Engineer: The target is the bacterial nitrogen regulatory protein P-II, and the binder is a nanobody.

Target sequence: MKLIIAVVQNEDADAVIDALLETDFRATRLASTGGFLRRGNTTIMIGVQDHQVDQVLDVIRHEARARAQQGEGTEVQTSAATVFVLNLEDYHRL

Starting nanobody: QVQLQESGGGLVQPGGSLRLSCAASGTDISKTLMGWYRQAPGKERELVASISIRGSPNYAESVEGRFTISRDNVKNTLYLQMNSLKPEDTAMYYCRDFFKKSWGQGTQVTVSS

Structure prediction before any mutation:
């Protein structure tokens, strides 16, 4: 299993989450009490099987890129999203 | 404009096979996330299978091991090979381009003894 942690712009978060839900992936917004989450960005978490990672990345890349393309469309590429893909050794529902 | 045309549906006995095709125009299926949905009467439309831009397939649990999604990027056509068909697979099957948010018209699959 993989855990995907995606850092997207606040303006993109709803669109990314909605697109993930349409493709049957559940995303969770992360909240922080210690300032871990940066201003202007939303961090979302998606738990997936290994073979599903490509599709989640396709969705996130598309939704973030689509909004960036609607902007000025200039050289700006401060990343539309930063995505971490982590191996899960184990998880438990208690 | 994106156009998606499904074909290959029909009536088949339980245990039989069908291959659905979705011919696409106005979109490059090698650069988008494509999938198959189905809707039985009185039920919500459900995702059956999808294929990533890099070609990685994903399947609903109910069809895993029986259905195979694939594509031919030269013909710009998406496929769904359906084996070991069950009455529960009876539905209208739709092709979906997720990025363009486009649907096909659907092709009926009926599995009946």
């Amino acid at each position: 299993m993989k855990l995907i942690i995606a850092v997207v712009q606040n303006e993109d978060a709803d669109a990314v989450i909605d697109a993930l839900l349409e493709t049957d992936f559940r995303a969770t917004r992360l909240a922080s009490t210690g300032g871990f989450l940066r201003r202007g960005n939303t961090t979302i978490m998606i738990g997936v099987q290994d073979h599903q990672v490509d599709q989640v990345l396709d969705v996130i890349r598309h939704e973030a890129r689509a909004r960036a393309q609607q902007g000025e469309g200039t050289e700006v590429q401060t990343s539309a999203a930063t995505v971490f893909v982590l191996n899960l050794e184990d998880y438990h529902r208690l | 404009q994106v156009q998606l045309q499904e074909s290959g549906g029909g009536l088949v006995q339980p245990g039989g096979s069908l291959r659905l095709s979705c011919a696409a125009s106005g979109t490059d299926i090698s650069k988008t996330l494509m999938g198959w949905y189905r809707q039985a009467p009185g039920k919500e439309r459900e995702l059956v299978a999808s294929i990533s831009i890099r070609g990685s397939p994903n399947y609903a649990e109910s069809v895993e091991g029986r259905f195979t999604i694939s594509r031919d990027n030269v013909k710009n056509t998406l496929y769904l090979q359906m084996n070991s068909l069950k009455p529960e697979d009876t539905a209208m099957y739709y092709c979906r381009d997720f990025f363009k948010k486009s649907w096909g018209q659907g092709t009926q699959v009926t599995v009946s003894s």

Where is the site?

Analyst: Numbering runs sequentially along each chain, without an antibody scheme. The site is mostly helical, covering target E22, T23 and much of H51 to E63, plus loop residues D24 and F25. All structures and binding effects here are computed, not measured, and may be mistaken.

Engineer: The starting design is the current lead. Its S52, in CDR2, rests against target D54 and Q55. What would you expect S52->R to do to binding?

Analyst: Probably weaken it greatly. The mutant has no reliable modelled placement. Arginine might seem to suit a nearby aspartate, but the space is probably too tight.

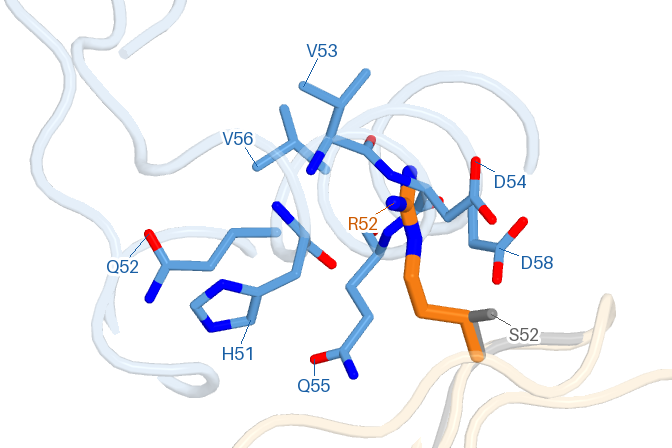
S52->R laid onto the earlier pose near target D54, Q55 and D58, with the old side chain gray, the new one orange and target residues blue. Only one of the repeated predictions is pictured each time, with dashes for its possible hydrogen bonds; some don't hold up in repeat predictions, and the text doesn't count them.

Engineer: In the binder's CDR2, I51 grazes target Q55, and P57 grazes target H51 and Q55. Does I51->F/P57->L leave affinity intact?

Analyst: No, predicted affinity drops sharply, and no dependable complex emerges. Such faint contacts don't explain the loss, and the two edits' effects can't be separated here.

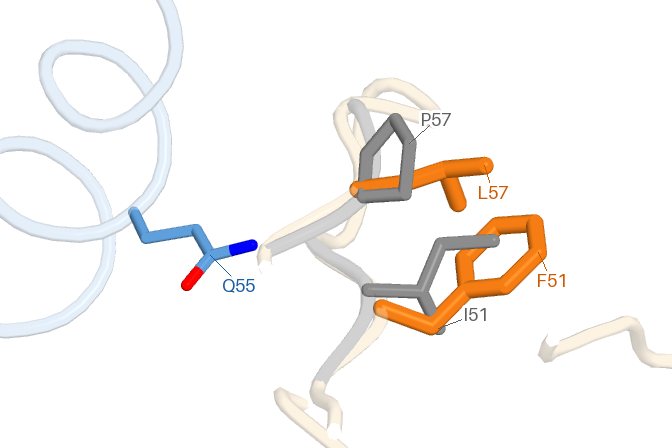
I51->F/P57->L beside target Q55.

Engineer: Binder L33, in CDR1, lies against target Q55. What is the predicted effect of L33->M?

Analyst: None. Methionine keeps that contact and reaches target T23 and V59, while binder K101 gains a salt bridge to target E63. These additions bring no clear benefit, so leucine stays.

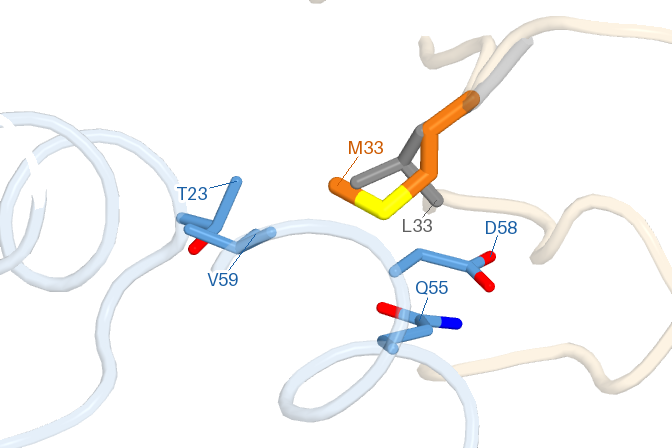
L33->M among target T23, Q55, D58 and V59.

Engineer: Binder S52 meets target D54 and Q55, and binder P57 skims target H51 and Q55. What should I expect from S52->I/P57->S?

Analyst: Probably much weaker binding, with no trustworthy docking. Isoleucine may crowd the helix as arginine seems to, though losing the proline could contribute.

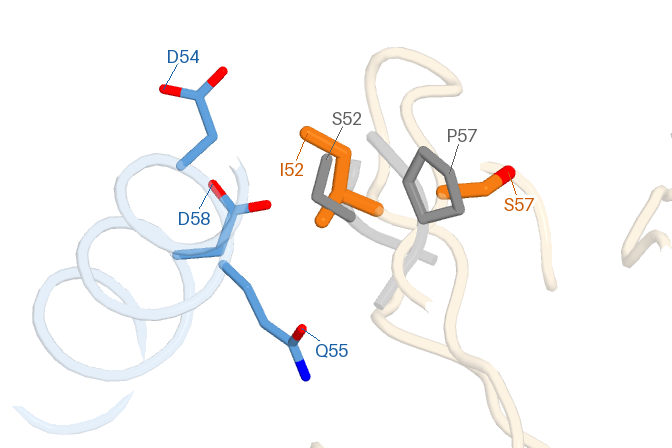
S52->I/P57->S near target D54, Q55 and D58.

Engineer: Binder F99, in CDR3, leans on target D58 and H62. Does affinity survive F99->R?

Analyst: No, computed affinity falls steeply, and the binder's position becomes uncertain. A long, charged side chain may be hard to accommodate here, even with an aspartate nearby.

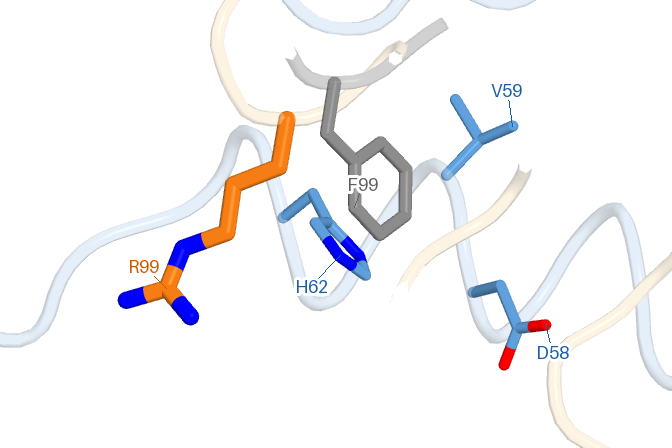
F99->R beside target D58, V59 and H62.

Engineer: Binder S56, in CDR2, touches and hydrogen-bonds to target D54, and makes a backbone hydrogen bond with target Q55. A verdict on S56->H?

Analyst: Decline, in predicted binding. Histidine retains all those interactions, so the contacts don't explain it. Its ring may simply fit less comfortably than a compact hydroxyl side chain.

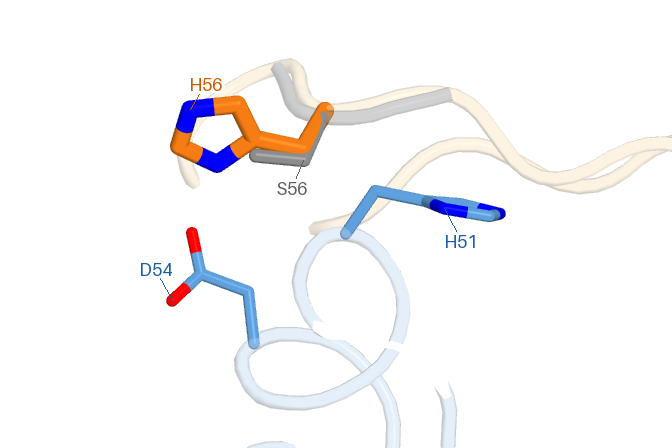
S56->H near target H51 and D54.

Engineer: Binder I51 only brushes target Q55. What would I51->P do?

Analyst: Probably weaken binding severely. No convincing arrangement is found. Proline removes a backbone hydrogen-bond donor and restricts the chain, which could distort the start of CDR2.

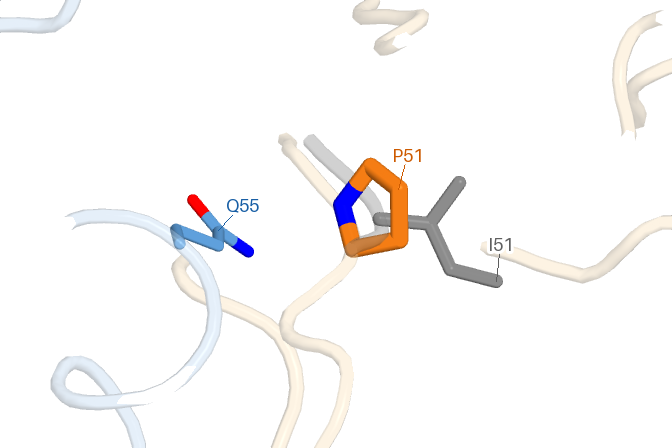
I51->P laid onto the earlier pose beside target Q55.

Engineer: Does S52->T, at the binder serine against target D54 and Q55, preserve affinity?

Analyst: No, modelled affinity drops. Threonine keeps both contacts and adds a hydrogen bond to target D54, while binder N58 gains one to target Q55. Even one extra methyl group apparently costs more here than those bonds repay.

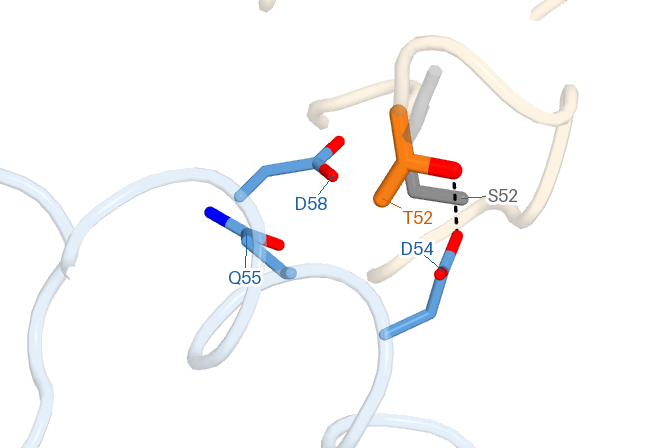
S52->T against target D54, Q55 and D58.

Engineer: Binder N58, in CDR2, hydrogen-bonds to target Q52. How would you sum up N58->I?

Analyst: A predicted decline. The nanobody docks differently, with isoleucine against target H62, R65 and A66. Isoleucine's side chain cannot hydrogen-bond, so the asparagine may help hold the original orientation.

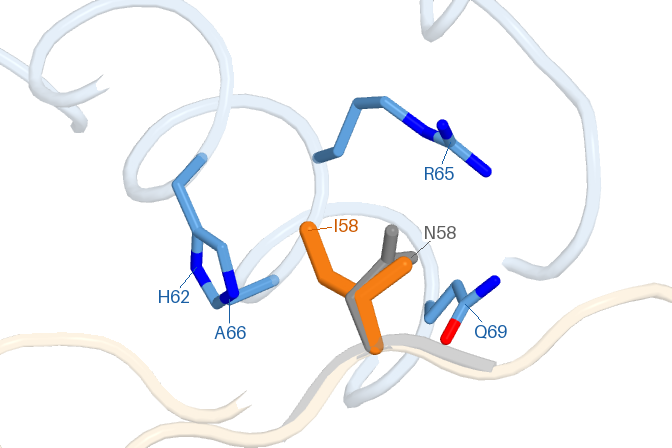
N58->I near target H62, R65, A66 and Q69, with the old binder laid onto the new pose.

Engineer: Binder S52 adjoins target D54 and Q55, and binder R96, in CDR3, forms a salt bridge with target E22. What do you expect of S52->I/R96->I?

Analyst: Probably far weaker binding, without a credible bound structure. Isoleucine cannot make that salt bridge, but crowding at binder position 52 might be enough by itself, so the arginine's worth remains unclear.

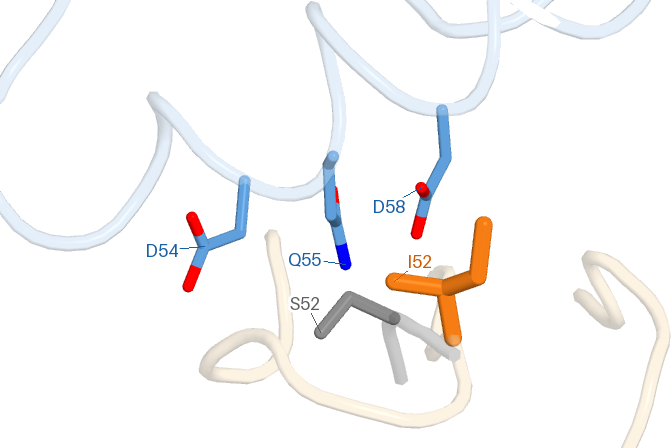
The S52->I edit beside target D54, Q55 and D58.

Engineer: Binder I53, in CDR2, presses on target D58 and shares a backbone hydrogen bond with it. Is affinity intact after I53->Y?

Analyst: No, predicted affinity drops heavily, and the docking is unresolved. The larger ring may keep the loop from approaching closely enough for that bond.

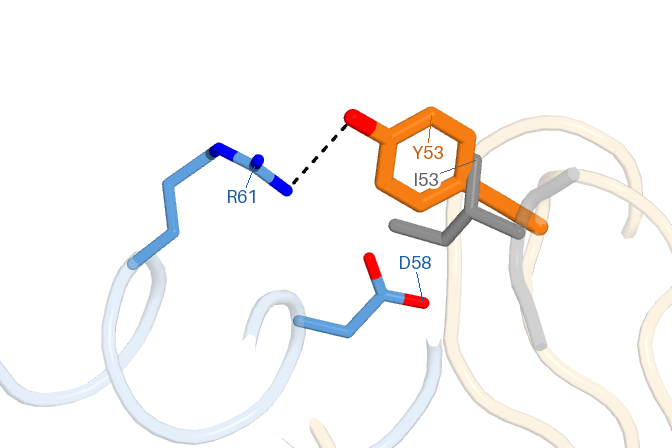
I53->Y near target D58 and R61.

Engineer: Binder P57 lightly touches target H51 and Q55, and binder N58 bonds to target Q52. Your word for P57->N/N58->W?

Analyst: Decline, as computed. The new asparagine stays peripheral, and tryptophan lies against target H51 and Q52 without the hydrogen bond. Binder L47, in the framework, also loses contact with target D24. This fits a preference for asparagine at binder position 58, though either edit could be responsible.

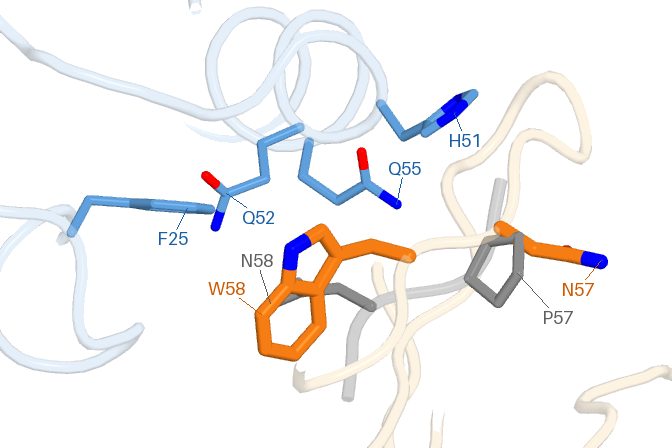
P57->N/N58->W among target F25, H51, Q52 and Q55.

Engineer: Binder S56 bonds to target D54 and, through backbone, to target Q55. What would you expect from S56->T?

Analyst: Probably stronger binding, and this mutant becomes the current lead. Threonine keeps those bonds and adds contact with target H51, as does binder N58, although binder S50 loses its hydrogen bond to target Q55. The methyl group plausibly fills a small gap while the hydroxyl keeps its role.

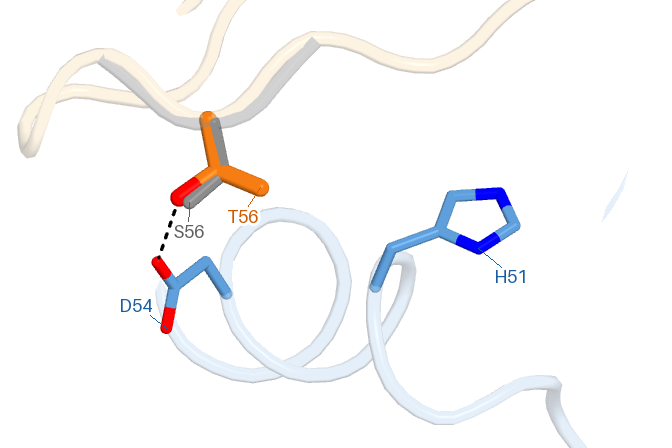
S56->T beside target H51 and D54.

Engineer: In that lead, binder S52 still sits against target D54 and Q55. Does S52->A leave affinity intact?

Analyst: Predicted affinity actually increases, so the current lead now carries S52->A/S56->T. Alanine keeps both contacts. The serine had no hydrogen bond to the target, and a smaller side chain may settle more easily against the helix.

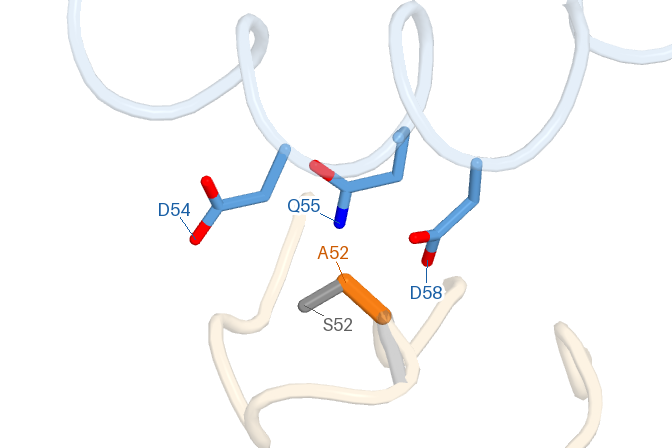
S52->A against target D54, Q55 and D58.

Engineer: Binder K31, in CDR1, has no lasting contact with the target. A verdict on the predicted effect of K31->E?

Analyst: None. Glutamate makes no lasting contact either, though binder T56 regains a touch on target H51 that the current lead lacks. The position is probably too far away for charge reversal to matter, and lysine stays.

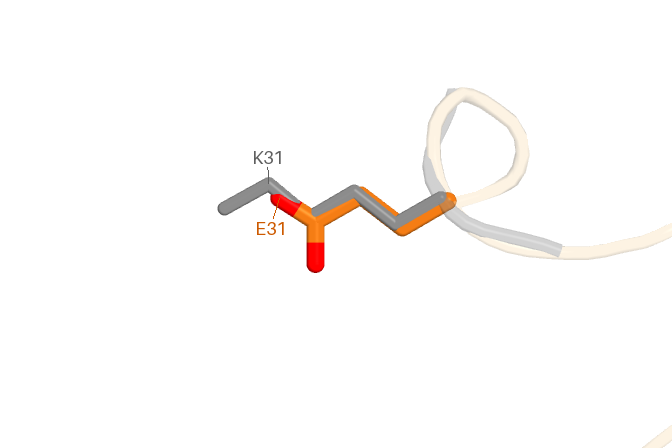
K31->E, with no target residue close enough to draw.

Engineer: Binder S50, in CDR2, now only grazes target Q55, while binder F99 rests on target D58 and H62. What might S50->T/F99->A do?

Analyst: Probably strengthen binding, and both edits join the current lead. Threonine restores the hydrogen bond to target Q55, and alanine touches only target H62. Binder L33 gains contact with target D58 and a backbone hydrogen bond with target H62. Binder R54 settles against target D54, while binder A52 loses touch with target Q55. Removing the ring may let CDR1 move closer, but neither edit can be credited alone.

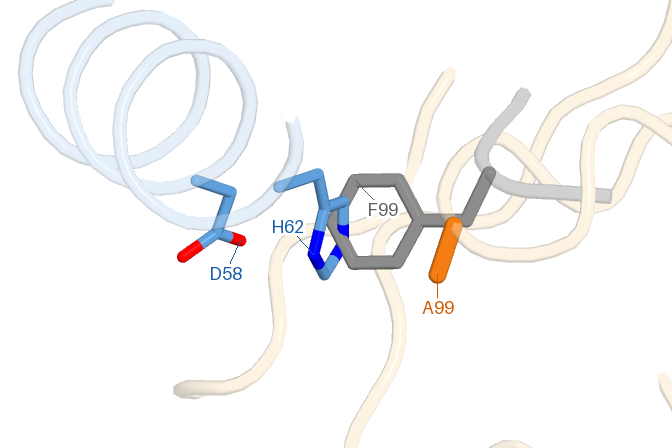
The F99->A edit near target D58 and H62.

Engineer: Binder I51 still just skims target Q55. Does affinity hold with I51->F alone?

Analyst: Yes, modelled affinity is about the same, so isoleucine stays. Phenylalanine is equally marginal to the interface. The earlier loss with I51->F/P57->L may therefore reflect the leucine, the combination or the older background.

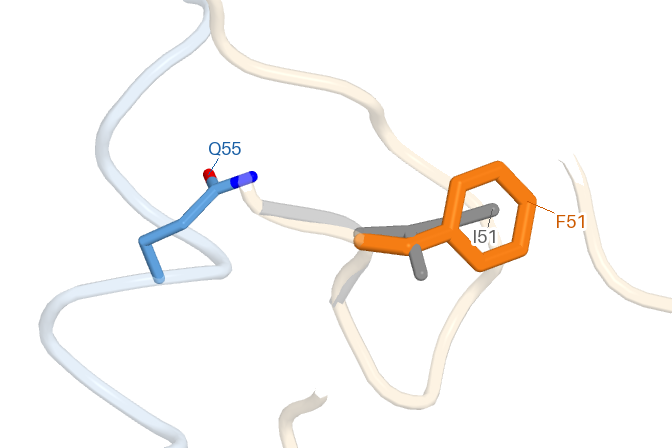
I51->F beside target Q55.

Engineer: Binder A52 now contacts target D54. What is the predicted consequence of the reversion A52->S?

Analyst: None. Serine makes the same contact, and the current lead keeps alanine. Its earlier advantage seems to depend on the surrounding residues, and small size is the more consistent preference.

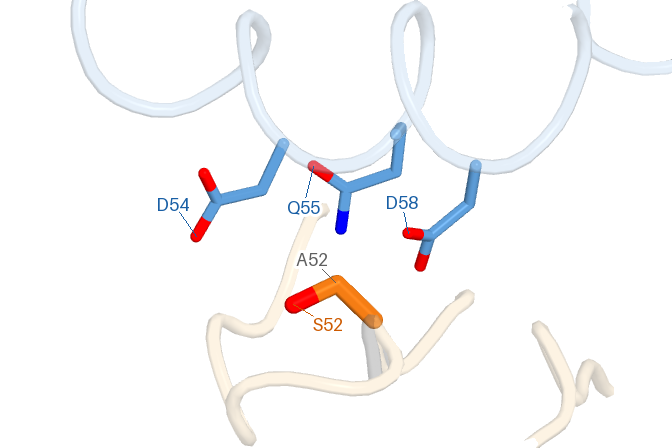
A52->S near target D54, Q55 and D58.

Engineer: Binder I51 brushes target Q55, and binder P57 brushes target H51 and Q55. What would you expect I51->Q/P57->T to do?

Analyst: Probably nothing much, so neither edit is kept. Both new residues remain at the fringe. Binder T56 picks up contact with target H51, while binder T50 loses its hydrogen bond to target Q55. The proline appears replaceable, at least in this pairing.

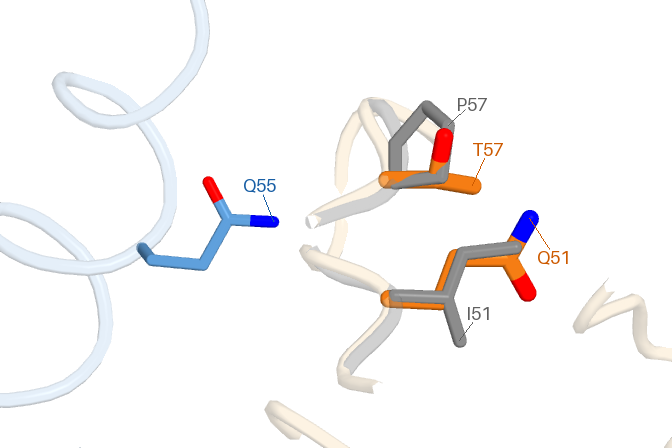
I51->Q/P57->T beside target Q55.

Engineer: Which design comes out best overall?

Analyst: The one carrying S50->T/S52->A/S56->T/F99->A. It is predicted to bind far better than the starting nanobody, with a confidently modelled interface.

Final nanobody: QVQLQESGGGLVQPGGSLRLSCAASGTDISKTLMGWYRQAPGKERELVATIAIRGTPNYAESVEGRFTISRDNVKNTLYLQMNSLKPEDTAMYYCRDFAKKSWGQGTQVTVSS

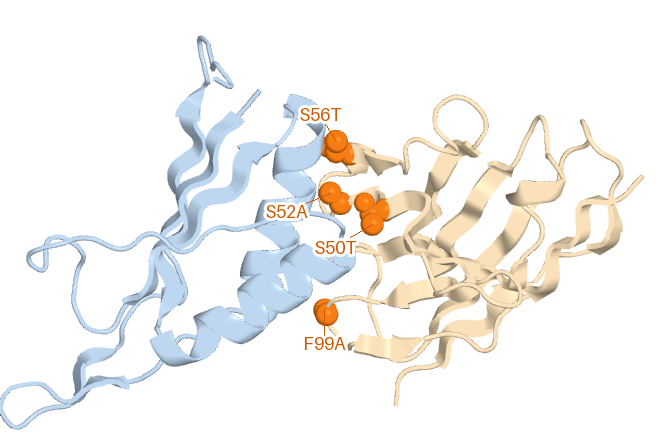
The whole final complex, with the target pale blue, the binder pale orange and side chains that differ from the start as orange spheres.

Engineer: So what does this target want from a binder?

Analyst: The predictions favor a close fit of CDR2 against the helix bearing target D54, Q55 and D58. That means alanine or serine at binder position 52, and threonine at 56 to hydrogen-bond with target D54. Binder I53 holds against target D58, and binder N58 offers an amide to target H51 and Q52. Binder T50, bonding to target Q55, and a small A99, against target H62, are favored as a pair. Binder L33 spans target Q55, D58 and H62, and methionine did about as well there in the starting design.

Around that core, binder R96 and K101 form salt bridges with target E22 and E63. Binder Y37 bonds to the backbone of target E22, while binder L47 and F98 cover the patch from target E22 to D24. These contacts appear in the model, but no mutant isolates their value.

On the binder, the predictions argue against anything larger than serine at 52, tyrosine at 53, histidine at 56, hydrophobic replacements at 58, arginine at 99 and proline at 51. Binder positions 31 and 51 otherwise look tolerant of the changes tried. Extra contacts alone do not reliably improve predicted binding, and at this site a compact side chain that fits is usually the better choice.